Side-chain substitutions in a nanobody directed at a DUF3806 protein

The nanobody covered a mixed surface of helices, strands and loops on a DUF3806 domain-containing protein from Acidobacteriaceae, where hydrophobic side chains lay among polar ones. All structures and effects reported here come from a structural model and, though plausible, remain untested.

Target sequence: MSAKDRLQQQQFGSLDEMMGAFAQEAVRQAAESHGMMLDFSPESVARLDTVLAAEKPGTGSDLEWATRLWGGYFGEVFRHNHPGNWVMAVYPGSDLSMPVIEVSGSQLYPLLKVQRRLTMGPAEDLASFYAKVSAALQARAKAN

Starting nanobody: EVQLVESGGGLVQAGGSLRLSCVASGIIVRNSAIAWYRQPPGNERDWVATILGEEIWYADSVKGRFTVSRDNAKNTLYLQMNSLEPEDTATYYCWDFLNDIWGQGTLVTVSS

This is the structural model for those sequences.
Amino acid sequence: MSAKDRLQQQQFGSLDEMMGAFAQEAVRQAAESHGMMLDFSPESVARLDTVLAAEKPGTGSDLEWATRLWGGYFGEVFRHNHPGNWVMAVYPGSDLSMPVIEVSGSQLYPLLKVQRRLTMGPAEDLASFYAKVSAALQARAKAN
Amino acid sequence: EVQLVESGGGLVQAGGSLRLSCVASGIIVRNSAIAWYRQPPGNERDWVATILGEEIWYADSVKGRFTVSRDNAKNTLYLQMNSLEPEDTATYYCWDFLNDIWGQGTLVTVSS
């Protein structure tokens, strides 16, 4: 049974549940295809970078699938380490909606960041991005 | 086979109301993230709203005027459009996020 088949057969009551399911499929694929353990820790973001370096999804539907899979995982790392929820929203200056993370009135775009990493390479480093954003989120939470 | 079929479009005066339907087959709308998009003449598609489970999200341009609802027994999604403006003129599509399937669209024309 393919990952798409498993997701299509599930019943989701919320976007958090659906994106969590994409993230669990990412964990399965990282273990099976890359020998990498993804455990939603901040440290796993560097392992995710390694997985993405090996992914060659091309364009079109394969890129969109990889974006949802690995972007779902990356977003769940934020949700495991900060209080937040997935919402549907548009990226500023775009007409297209996507799942985004909402934390304390701010929006994070893990799918977009993962897609940039997949298409533009290691200059779009996820680990550095996570560390900077995580620190900013922690500082904001203390001020409130 | 996954299929989405929109209906209910037509000509309406500014300030009027219209309800669109999206009938689904091959998926269960209760289990799916289904979105409404619209494409104004000569322009790109714009996101309108998305429903998943009990959660609904709206674009700022339609918030307060448009309402999404679902009839699970009929496997149908609705878009209730109130206080229509000429800028709402577009072909309206429904879209299934998981399967990446679009309907054929239904045209809404809002005259001044």

Residues are numbered sequentially along each chain, without an antibody numbering scheme. Every substitution was in the nanobody, and each mutant was built from and compared with the reference, the best design up to that point.

The first mutant was T50→N/F97→L. In CDR2, T50 had rested against target M88, while F97 of CDR3 had contacted target M18, F22, R68 and P99 and hydrogen-bonded to R68 through its backbone. Predicted binding was far weaker, and no reliable complex emerged. Both substitutions reduced nonpolar surface, but their effects could not be separated.

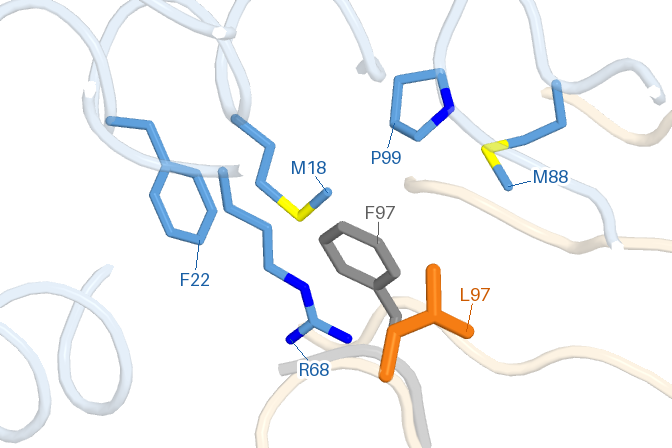
F97→L, laid onto the earlier design's pose near target M18, F22, R68 and P99, with the old side chain gray, the new one orange and target residues blue. The close-ups each come from a single predicted structure, whose polar contacts are dashed; the discussion ignores those that don't recur across predictions.

L98→W enlarged a CDR3 residue that had lain against target L7, Q8 and F22. The calculation strongly disfavored it and could not place the nanobody with confidence. The indole may have been too bulky for the space that leucine occupied.

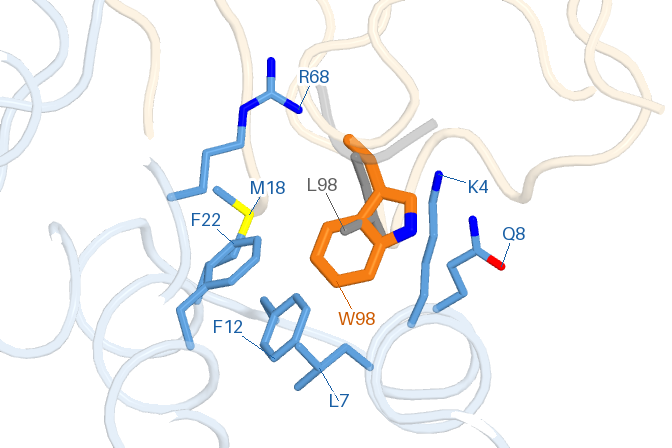
L98→W with target L7, Q8, F12 and F22.

T50→E put an acid in place of the threonine touching target M88. It was predicted to impair binding severely, leaving the binding mode uncertain. A longer, charged side chain probably could not shed its water cheaply beside methionine.

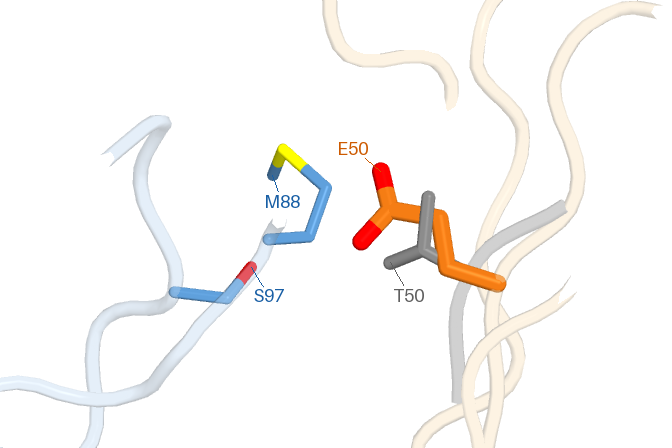
T50→E with target M88 and S97.

L98→E introduced a charge where leucine had met target L7, Q8 and F22. Predicted binding fell sharply, and no dependable pose was found. A carboxylate would be a poor partner for the two hydrophobic members of that group.

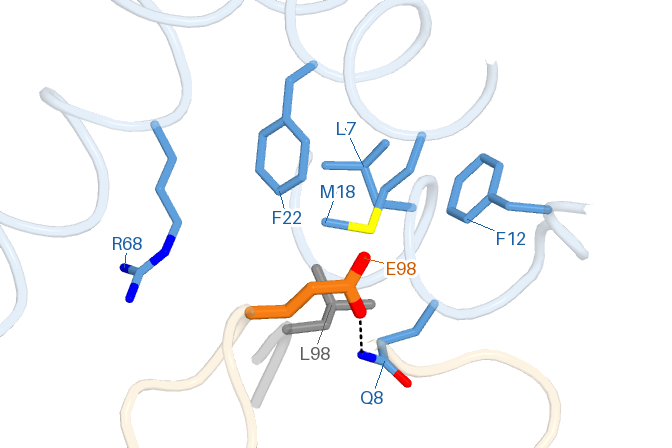
L98→E with target L7, Q8, F22 and R68.

L98→N replaced the same leucine with a neutral amide of similar size. This too was heavily disfavored and gave no trustworthy complex. Together, these leucine replacements suggested that the site required both hydrophobicity and a particular shape.

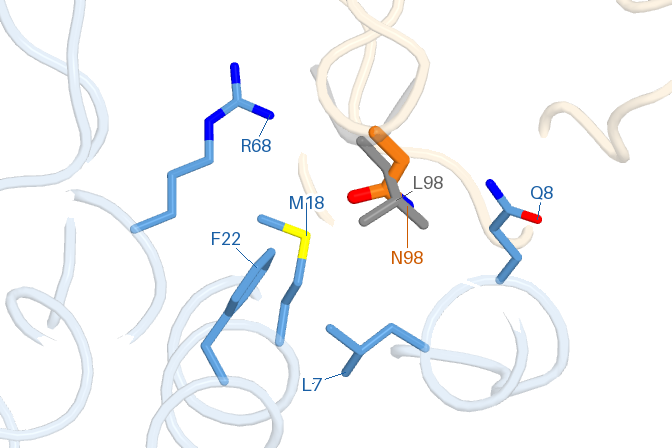
L98→N, laid onto the earlier design's pose, with target L7, Q8 and F22.

A33→Y added a ring to a CDR1 residue that had touched target M18. Predicted binding was weaker. The tyrosine reached target L15, M18 and M88, and nanobody D100 gained contact with target E64 and a salt bridge to R68. However, nanobody T50 lost target M88, L52 lost target S14, and E55 lost its hydrogen bond to the target L15 backbone. The ring seemed to gain its contacts by displacing CDR2.

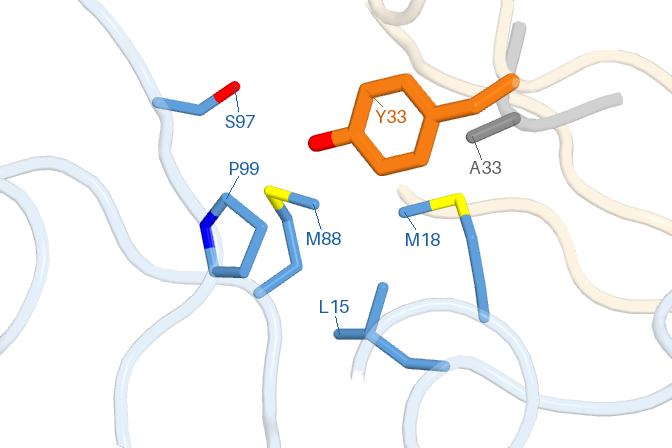
A33→Y with target L15, M18 and M88.

L52→S/E55→M altered CDR2, where L52 had contacted target F12, S14, L15 and M18, and E55 had touched target S14 and hydrogen-bonded to the L15 backbone. The pair was predicted to impair binding greatly, and the pose became unreliable. Lost hydrophobic contact, the lost hydrogen bond or both could have been responsible.

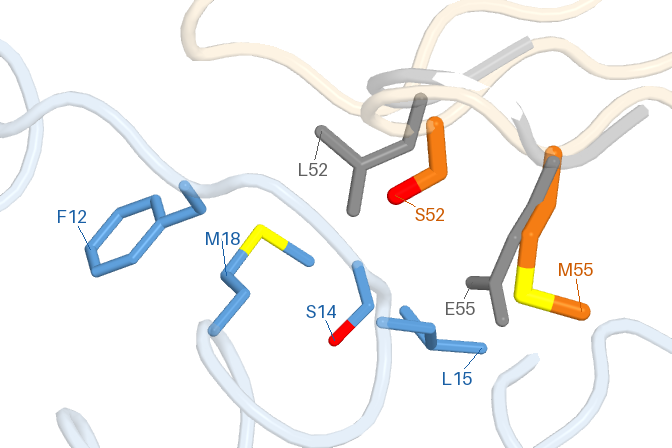
L52→S/E55→M with target F12, S14, L15 and M18.

S32→R lengthened a CDR1 residue that had made no consistent contact with the target. Predicted binding was far stronger, and this mutant became the reference. The arginine hydrogen-bonded to the backbone of target Q8 and Q10, probably because it had the reach and the donor groups to engage carbonyls at the end of that helix. Nanobody L98 gained a backbone hydrogen bond to target Q8 and contact with F12 but lost L7, while framework Y37 lost its bond to the target S97 backbone. Framework E44 no longer lay near the like-charged target D95, although nanobody D46 now touched it.

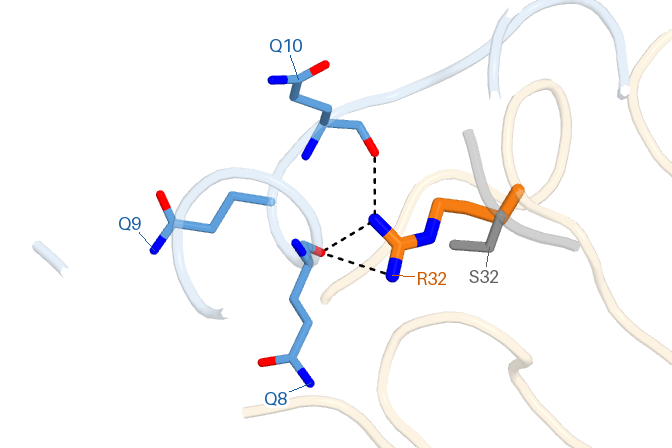
S32→R with target Q8, Q9 and Q10.

R30→K/N31→G changed the adjacent CDR1 residues. R30 had lacked a stable contact, whereas N31 had touched target Q11 and shared a backbone hydrogen bond with target F12. The calculation favored the pair, which joined R32 in the new reference. K30 only grazed target F12, and G31 kept the backbone bond. Nanobody Y37 recovered its bond to the target S97 backbone, and L98 traded target F12 and M18 for L7 and Q8. Glycine may have let the loop settle more comfortably, but neither substitution was tested alone.

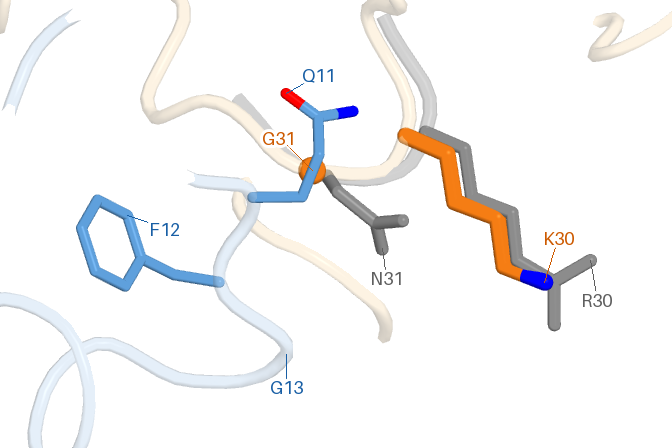
R30→K/N31→G with target Q11, F12 and G13.

G31→W placed a large side chain where glycine had contributed only the backbone bond to target F12. Predicted binding was essentially unchanged, so the reference kept glycine. Tryptophan preserved the bond and added contact with target Q11 and G13, suggesting that the backbone mattered more here than side-chain size.

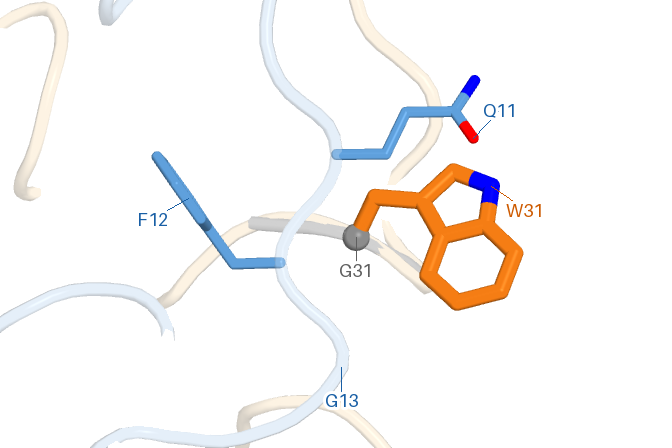
G31→W with target Q11, F12 and G13.

A33→S/L98→Y replaced the alanine beside target M18 and the leucine against target L7, Q8 and F22. The result was much weaker predicted binding, without a well-defined complex. Tyrosine's bulk fitted the earlier pattern at position 98, though the polar serine may also have contributed.

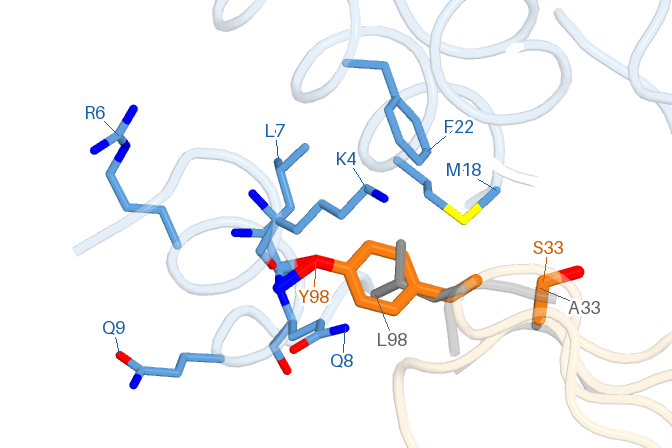
A33→S/L98→Y with target L7, Q8, M18 and F22.

L52→Y put an aromatic residue into the CDR2 contact with target F12, S14, L15 and M18. It was strongly disfavored, and the nanobody's placement was left in doubt. Either the rigid ring or its hydroxyl might have been hard to accommodate.

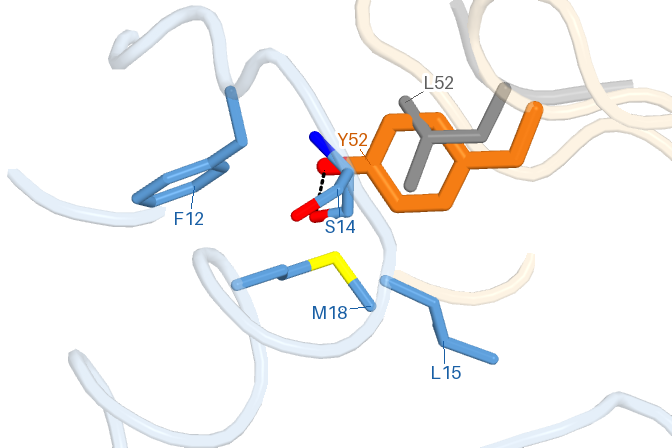
L52→Y with target F12, S14, L15 and M18.

I28→L/F97→D changed a CDR1 residue that had skimmed target Q11 and the phenylalanine set against target M18, F22, R68 and P99. Predicted binding dropped steeply. L28 remained marginal, while D97 formed a salt bridge with target R68 but lost the ring's contacts. Nanobody A33 lost target M18, and L98 shifted from target L7 and Q8 to F12 and M18. The ion pair probably could not replace hydrophobic burial, although F97→D was not isolated.

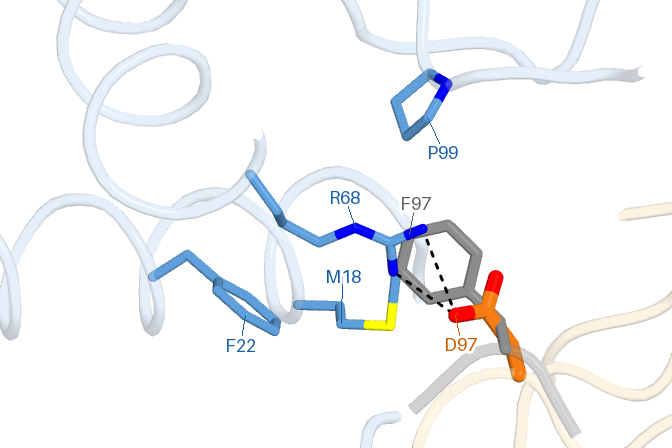
F97→D with target M18, F22, R68 and P99.

L52→F tested a ring without a hydroxyl where leucine had met target F12, S14, L15 and M18. It was predicted to impair binding badly and yielded no credible pose. Tyrosine's hydroxyl was therefore unlikely to be the whole explanation, and the site appeared to suit leucine's compact, branched shape.

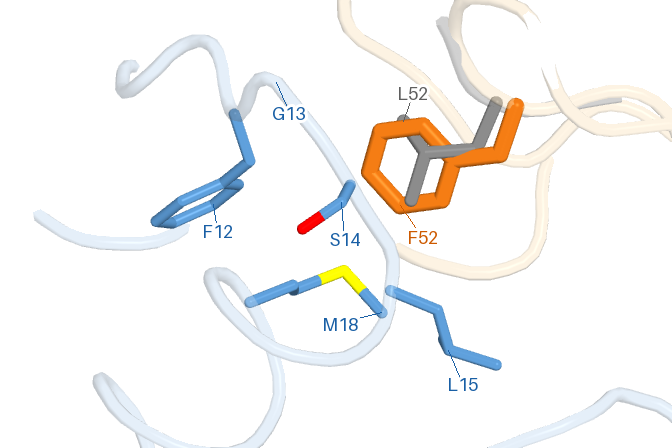
L52→F with target F12, S14, L15 and M18.

G31→P/F97→L replaced the glycine bonded to the target F12 backbone and the ring contacting target M18, F22, R68 and P99. The calculation disfavored it by a wide margin. P31 made no lasting contact, and L97 only brushed target R68. Nanobody A33, W47 and L98 lost target M18, A89 and L7, respectively, despite new contacts from R32 to target Q11 and L98 to target F12. Proline lacks an amide hydrogen and restricts the backbone, while leucine may have underfilled the ring's site, so either could have contributed.

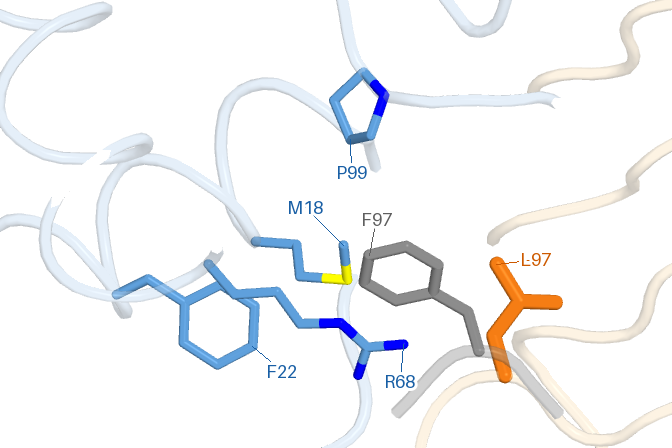
F97→L with target M18, F22, R68 and P99.

R32→V/N99→F replaced the arginine bonded to the backbone of target Q8 and Q10, along with a CDR3 asparagine that had lightly touched target Q8. Predicted binding was far weaker, with no convincing complex. Valine could not supply arginine's hydrogen bonds, a likely cost given the effect of S32→R, though the phenylalanine may have added to it.

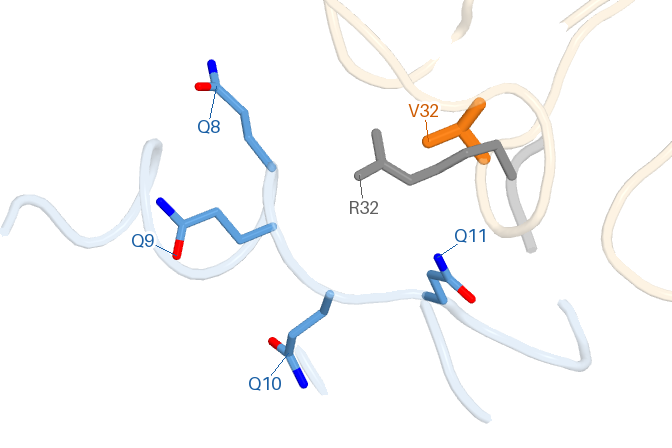
R32→V with target Q8, Q9, Q10 and Q11.

The best design overall carried R30→K/N31→G/S32→R. Its interface was modelled with confidence, and its predicted binding was far stronger than that of the starting nanobody.

Final nanobody: EVQLVESGGGLVQAGGSLRLSCVASGIIVKGRAIAWYRQPPGNERDWVATILGEEIWYADSVKGRFTVSRDNAKNTLYLQMNSLEPEDTATYYCWDFLNDIWGQGTLVTVSS

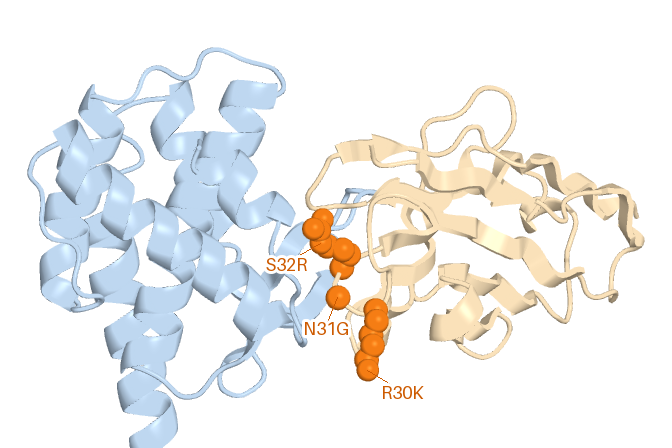
The final complex, with the target pale blue, the nanobody pale orange and side chains differing from the start as orange spheres.

On this target, the predictions favor a closely fitted hydrophobic center with backbone hydrogen bonds around it. They favor leucine at nanobody position 52, against target F12, L15 and M18, and at 98, against target L7 and F22. Alanine suits position 33 and threonine 50. Phenylalanine appears preferable at 97, although it was only replaced in double mutants. Arginine at 32 is favored, apparently for reaching the target Q8 and Q10 backbone, and position 31 accepts glycine or tryptophan, both of which keep the backbone bond to target F12. Nanobody Y37, W47 and W57, never varied, cover the target from V87 to V90 and D95 to S97, while E55 bonds to the target L15 backbone. The calculations argue against aromatic rings at 33, 52 and 98, acids at 50 and 98, and an amide at 98, and, less directly, against proline at 31 or trading the ring at 97 for a salt bridge.